User: The target is UDP-N-acetylglucosamine kinase from Oscillatoriophycideae.

Target sequence: MNKLYMVGGANGSGKTTVAKEILTSFLNVYEYVNADEIARGLSPFCPENVSVQAGKLMIKRLHYLCEHNIGFALESTLSGSNYVKFIKKCRLNNYQIHLIYFWLESPQIVIQRVKKSI

Starting minibinder: MYYAYFGYVKDGKIKDFIESEGESLEDAVKALIDQARKKFKKEEFEKEAEKKINEELAELVNLVEQ

Modelled complex:
Amino acid sequence: MNKLYMVGGANGSGKTTVAKEILTSFLNVYEYVNADEIARGLSPFCPENVSVQAGKLMIKRLHYLCEHNIGFALESTLSGSNYVKFIKKCRLNNYQIHLIYFWLESPQIVIQRVKKSI
Amino acid sequence: MYYAYFGYVKDGKIKDFIESEGESLEDAVKALIDQARKKFKKEEFEKEAEKKINEELAELVNLVEQ
């Protein structure tokens, strides 16, 4: 069964951390493609200097996963036009599309104000 | 068939994770938002979360259904 999970939600490193937990523990998906993670892997101190290289690696990885019928997730922060063709390719390869949205509640606001106001 | 999921994160941990489905991704998202509104029942959350969810998910829906 080939599933493509598209991950969206609030910005920041908290989204990626929680997404990895959900993907592995709840959904059993172990391929998560994220250009920011690739860039940090290539240049840990200056990932912004390798954003083009990271994007190219991400695209190559995405095509490999799709062509080998491997279930995977990708993060939604990427520019839309370059991925339209790729997503269509996945749909033609019978990938089932799953959209995951994460809402990151502020610890201070959520714990004190949201709970107290209800 | 399309699937949409909403993950409620508190203190860096997932506290709730709900699922919806639809014949289009847009339908799945609409069902998801409706389910989230009922489950959380927080006026402030409904307004702000619904706005952000609609904006960000609309980008993803457009990407998939283009």

All structures and binding outcomes here are computed predictions, not laboratory measurements.

The binder's A49, in its second helix, rests against the target's W103. Does binding survive A49Y intact?

Expert: No, it is predicted to weaken, and the mutant cannot be placed reliably on the target. Alanine fits where there is little room, so a tyrosine ring may crowd W103 or nearby binder residues. The starting sequence remains the working design.

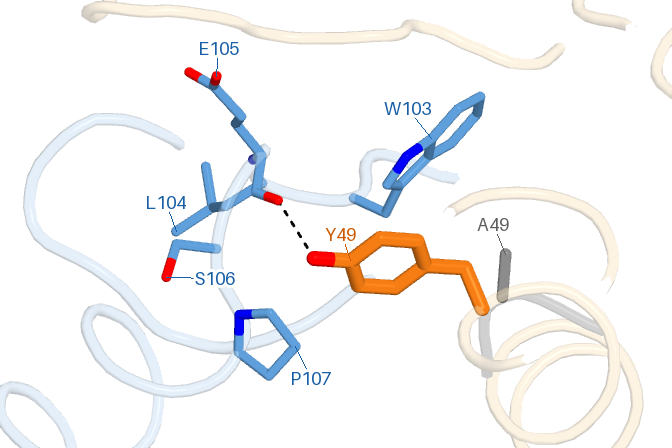
Close-up of A49Y near the target's W103, L104 and E105, with the old side chain gray, the new one orange and target residues blue. The close-ups each come from a single predicted structure, whose polar contacts are dashed; the discussion ignores those that don't recur across predictions.

User: I'm thinking about F17S with L25Y. The binder's F17, on its second strand, contacts the target's I22 and I100, and L25, in its first helix, contacts the target's L99. Worth it?

Expert: Probably not; binding is predicted to fall sharply, with no dependable bound arrangement. Serine gives up a large nonpolar surface, while tyrosine brings bulk and a hydroxyl to a greasy contact. Either could be responsible, and neither is kept.

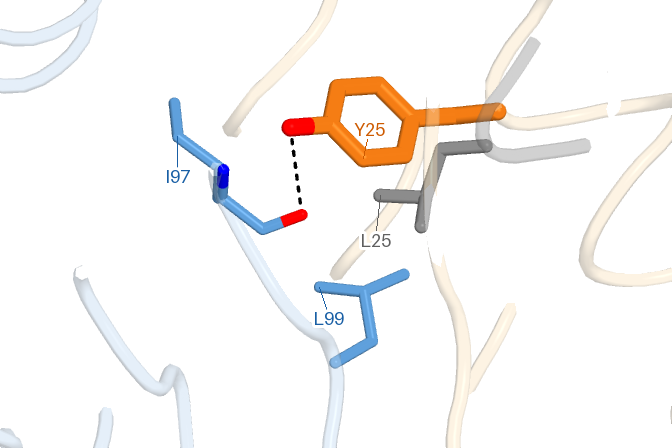
Close-up of L25Y with the target's I97 and L99.

User: In the binder's second helix, E56 lies against the target's Y101, and L63 against its G80, Y83, V84 and I87. Do E56P and L63Q together strengthen or weaken the complex?

Expert: They are predicted to weaken it, leaving the binder's position uncertain. Proline tends to break helices, and glutamine is a polar replacement in a largely nonpolar patch. Their effects can't be separated, and both are dropped.

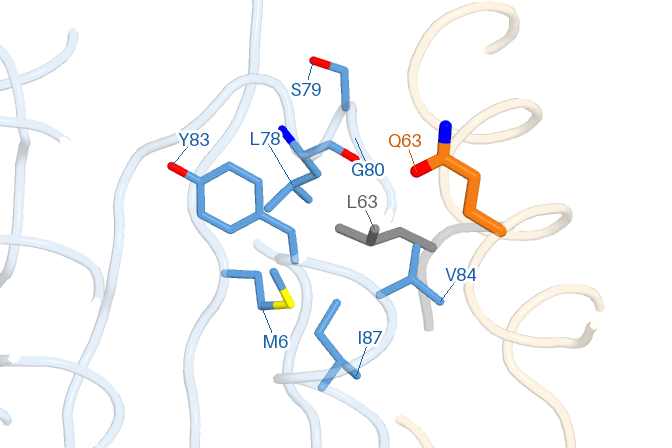
Close-up of L63Q with the target's G80, Y83, V84 and I87.

User: A4, on the binder's first strand, only grazes the target's L99. Does A4M do anything to binding at all?

Expert: Yes, it greatly weakens predicted binding, and no trustworthy complex emerges. So light a contact doesn't explain the loss. Methionine may be too large for the space between the binder's own strand and helices, so alanine stays.

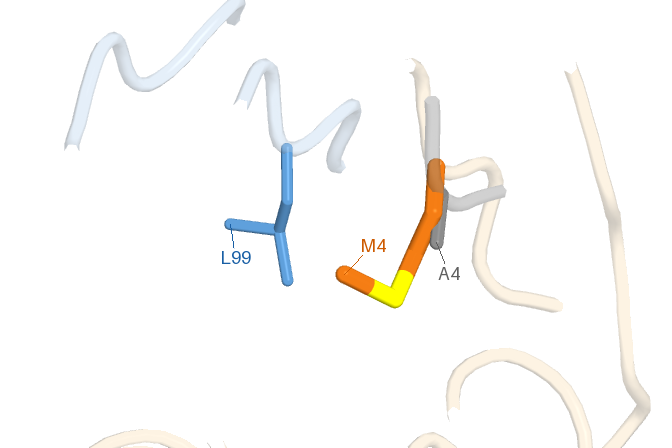
Close-up of A4M with the target's L99.

User: V9, on the same binder strand, contacts the target's V18 and L104 and forms backbone hydrogen bonds with its W103 and E105. What's the binding verdict on V9I?

Expert: Favorable: much stronger predicted binding. I9 keeps V18 and L104 and also reaches the target's F102. The backbone bond to W103 persists, though the one to E105 drops out in this model. Isoleucine shares valine's strand-friendly branching, and its extra carbon probably fills the hydrophobic patch better. This mutant becomes the working design.

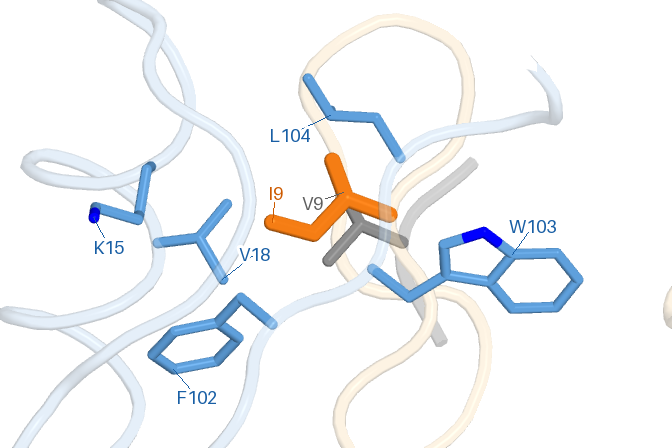
Close-up of V9I with the target's V18, F102, W103 and L104.

User: The binder's loop residue G12 just brushes the target's V18. Following G12Y, how does the binder compare with the working design?

Expert: It is predicted to bind comparably. The tyrosine also makes only glancing contact with V18, which suggests that the ring finds no pocket to fill. The substitution isn't carried forward.

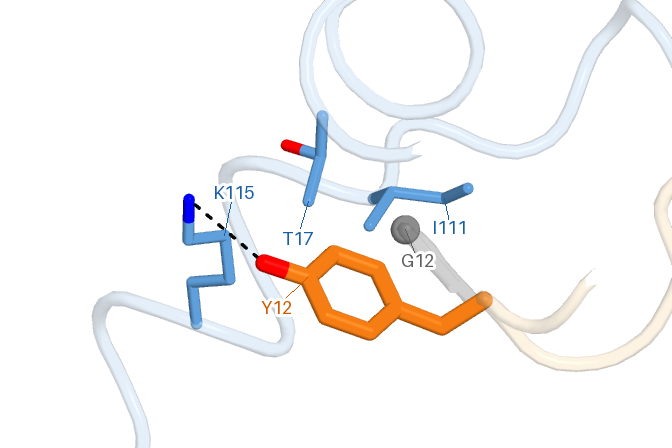
Close-up of G12Y with the target's T17, I111 and K115.

User: In the working design, E56 lies against the target's Y101 and hydrogen-bonds to it, while L63 meets the target's M6, V84 and I87. Does binding survive E56Q with L63Y intact?

Expert: No, predicted binding drops steeply, and the docking becomes unreliable. Glutamine removes the charge and may alter the hydrogen bond, while tyrosine may fit poorly where leucine sat. These positions have again changed together, so neither can be singled out. Both keep their original residues.

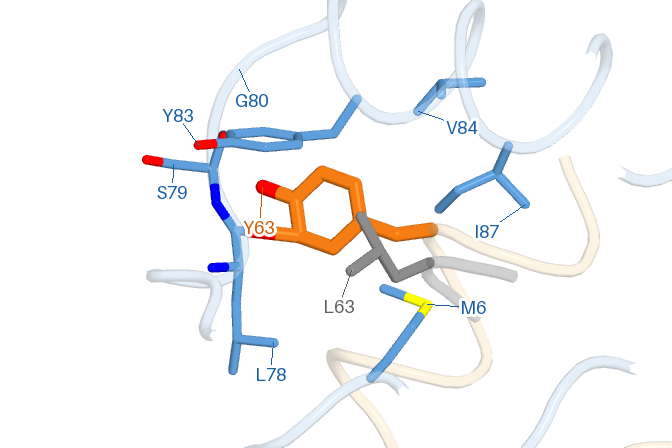
Close-up of L63Y with the target's M6, V84 and I87.

User: I'm thinking about A4G, at the binder alanine that skims the target's L99. Worth it?

Expert: Probably not; a large fall in binding is predicted, with no well-defined complex. Glycine removes the methyl group and makes a strand more flexible. Since methionine also fares badly, the position seems to need a side chain that is small but present, perhaps to support the binder's fold. A4 stays.

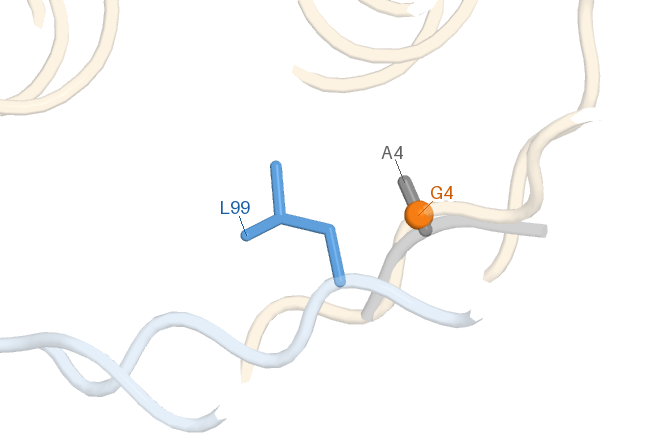
Close-up of A4G with the target's L99.

User: The binder's Y3, on its first strand, contacts the target's Q96 and H98 and has a backbone hydrogen bond to L99. V29, in its first helix, hardly reaches that same leucine. Do Y3L and V29H strengthen or weaken the complex?

Expert: They weaken it severely in the prediction, and the binding geometry is unresolved. Leucine lacks the flat ring that lies against Q96 and H98, and histidine may disturb the binder's nonpolar interior. Either or both could matter, and the pair is set aside.

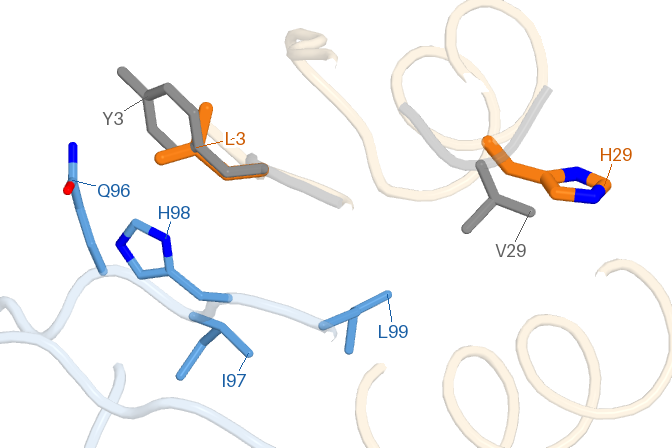
Close-up of Y3L and V29H with the target's Q96, I97, H98 and L99.

User: The binder's loop residue D11 has no lasting target contact, and E65, at the end of its second helix, only brushes the target's R91. Does D11N with E65N do anything to binding at all?

Expert: Not really, the pair is predicted to be neutral. N11 stays clear of the target, and N65 remains marginal to R91. These acidic groups appear to contribute little, and the working design is unchanged.

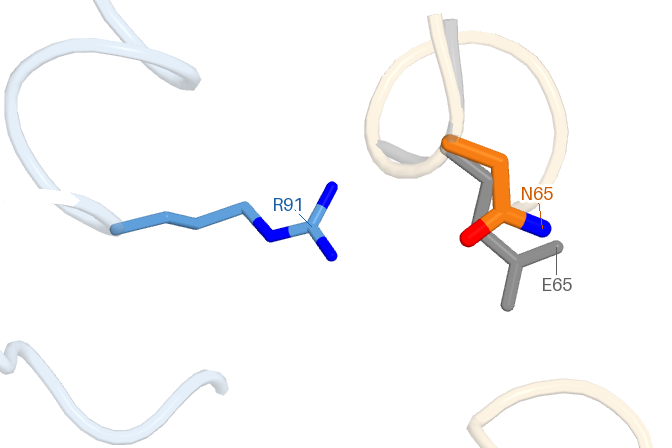
Close-up of E65N with the target's R91.

User: Neither E46, in a binder loop, nor E59, in its second helix, touches the target consistently. What's the binding verdict on E46T with E59K?

Expert: Favorable: stronger predicted binding. Neither new residue settles against the target, although the binder's V64 regains a contact with the target's I87 that it had at the start. The contacts don't really explain the gain. A less negative surface or a steadier helix might help, but neither substitution can be credited alone. Both join V9I in the working design.

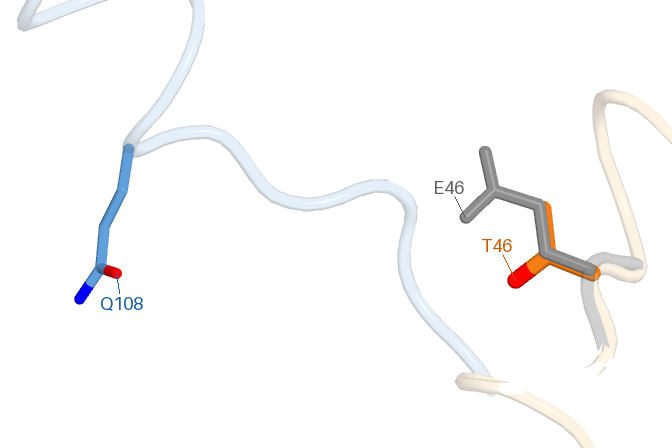
Close-up of E46T with the target's Q108.

User: In this updated binder, A4 still makes only light contact with the target's L99. Following A4M, how does it compare with the working design?

Expert: It is predicted to bind far worse, again without a credible placement. The substitutions adopted since the earlier A4M mutant don't rescue it, which fits a local lack of room. Alanine is retained.

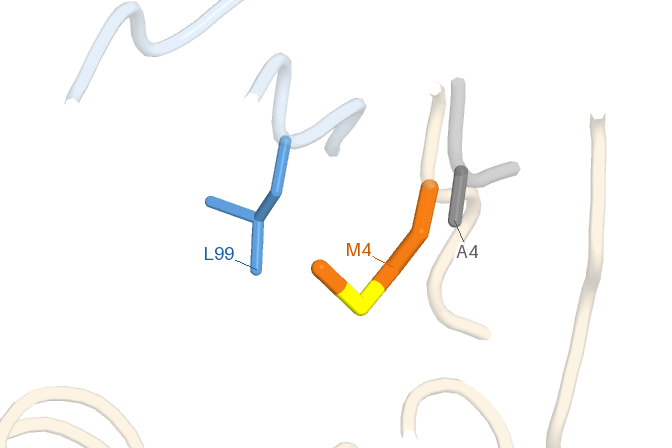
Close-up of A4M with the target's L99.

User: The binder's L25 sits against the target's L99. Does binding survive L25W intact?

Expert: No, it is predicted to weaken. W25 keeps L99 and reaches the target's I97, but there are losses nearby. The binder's Y2 loses its hydrogen bond to the target's R91 and its contact with I97, and Y3 loses its backbone bond to I97. The bulky ring may push the start of the binder's strand away, which could also apply to the earlier tyrosine. Leucine stays.

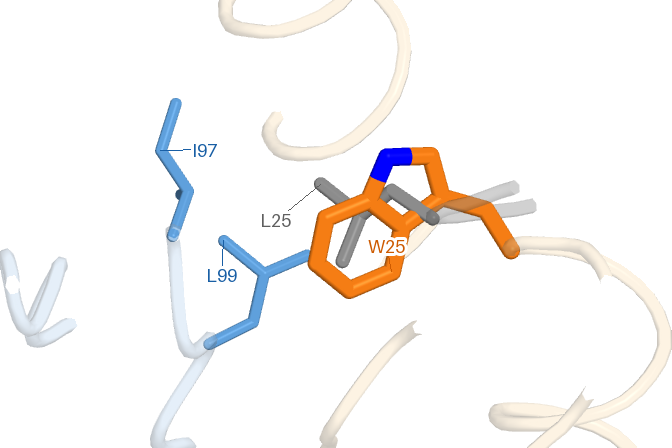
Close-up of L25W with the target's I97 and L99.

User: I'm thinking about F6L. That residue, on the binder's first strand, lies against the target's Y101 and W103. Worth it?

Expert: Probably, yes. A gain in binding is predicted. L6 keeps both aromatic partners, while the binder's F40 now meets W103 and its F17 reaches the target's F102. There are costs: A49 leaves W103, Y2 and Y3 lose their links to the target's I97, and D11 comes near the like-charged E105 on the target. The smaller leucine may let its neighbors settle better around W103. F6L enters the working design.

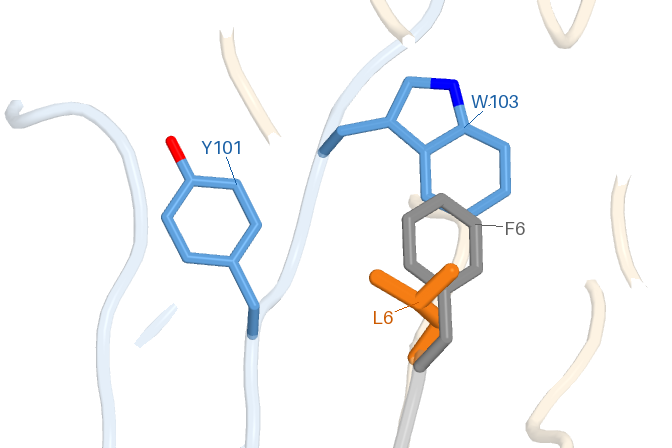
Close-up of F6L with the target's Y101 and W103.

User: The binder's loop residue F40 now contacts the target's W103, while E65 still skims the target's R91. Do F40L and E65M strengthen or weaken the complex?

Expert: They do neither, according to the prediction. L40 keeps W103, and M65 lies more fully against R91. The binder's Y2 and Y3 recover their links to I97, and A49 returns to W103. However, F17 loses the target's I100 and F102, and E44 loses a backbone hydrogen bond to W103. The gains and losses may cancel, and the pair isn't adopted.

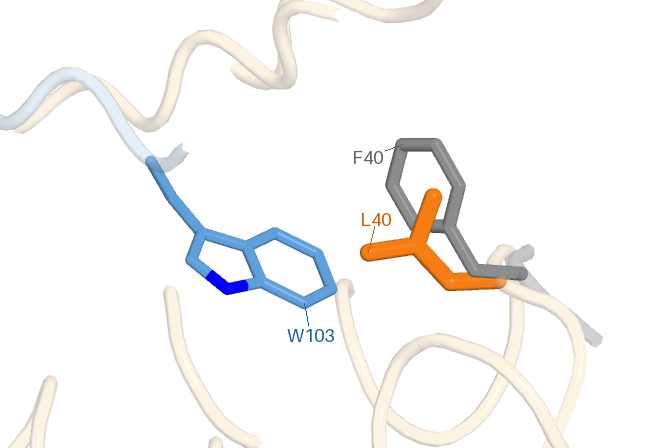
Close-up of F40L with the target's W103.

User: The binder's Y3 contacts the target's Q96 and H98, with a backbone bond to L99. I53, in its second helix, rests on the target's Y101 and W103. Does Y3Q with I53E do anything to binding at all?

Expert: Yes, predicted binding becomes much weaker, and the binder has no convincing position. Glutamine removes the ring at position 3, and glutamate puts a charge against aromatic side chains, where burying it is likely costly. The blame can't be divided, and neither is kept.

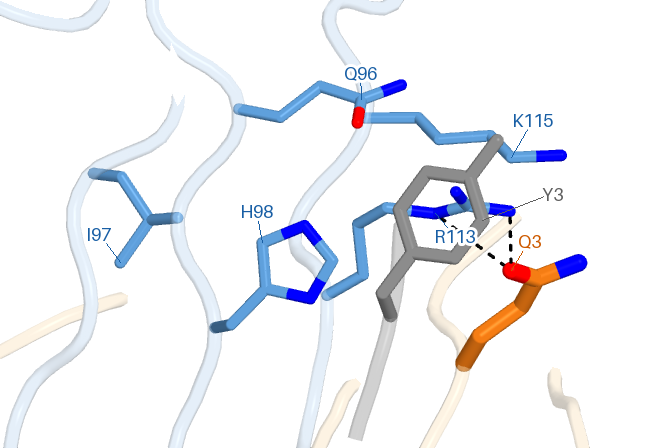
Close-up of Y3Q with the target's Q96, I97 and H98.

User: Which design comes out best, and what does this target want from a binder?

Expert: The best carries F6L, V9I, E46T and E59K. It is predicted to bind far better than the start, with a confidently modelled interface.

Final sequence: MYYAYLGYIKDGKIKDFIESEGESLEDAVKALIDQARKKFKKEEFTKEAEKKINEELAKLVNLVEQ

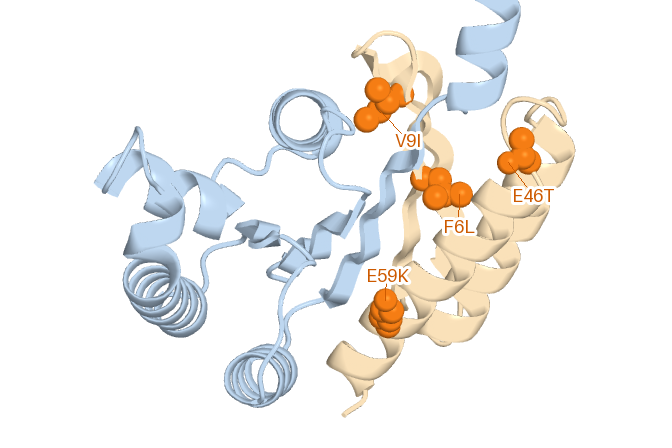
The whole final complex, with the target pale blue, the binder pale orange and side chains that differ from the start shown as orange spheres.

The predictions favor a binder strand paired along the target's strand, with backbone hydrogen bonds from binder positions 3, 5, 7 and 9 to the target's L99, Y101, W103 and E105. The binder's Y3 and Y5 both lay rings against the target's H98. Isoleucine suits position 9, facing V18, F102 and L104, and leucine suits position 6, facing Y101 and W103.

Nonpolar side chains surround that strand. The binder's I14 and F17 cover the target's I22 and F102. Its F40, F45 and I53 gather around W103, and L25, L57 and L60 around L99, while L63 and V64 meet M6 and I87. T46 and K59 are favored as a pair, without steady target contacts of their own.

The predictions argue for keeping alanine at position 4 and avoiding large rings at 25 and 49. They also discourage polar replacements at 17, 53 and 63, proline at 56 and loss of the ring at 3, though that evidence comes only from paired substitutions. The changes tried at the peripheral positions 11, 12 and 65 make little predicted difference.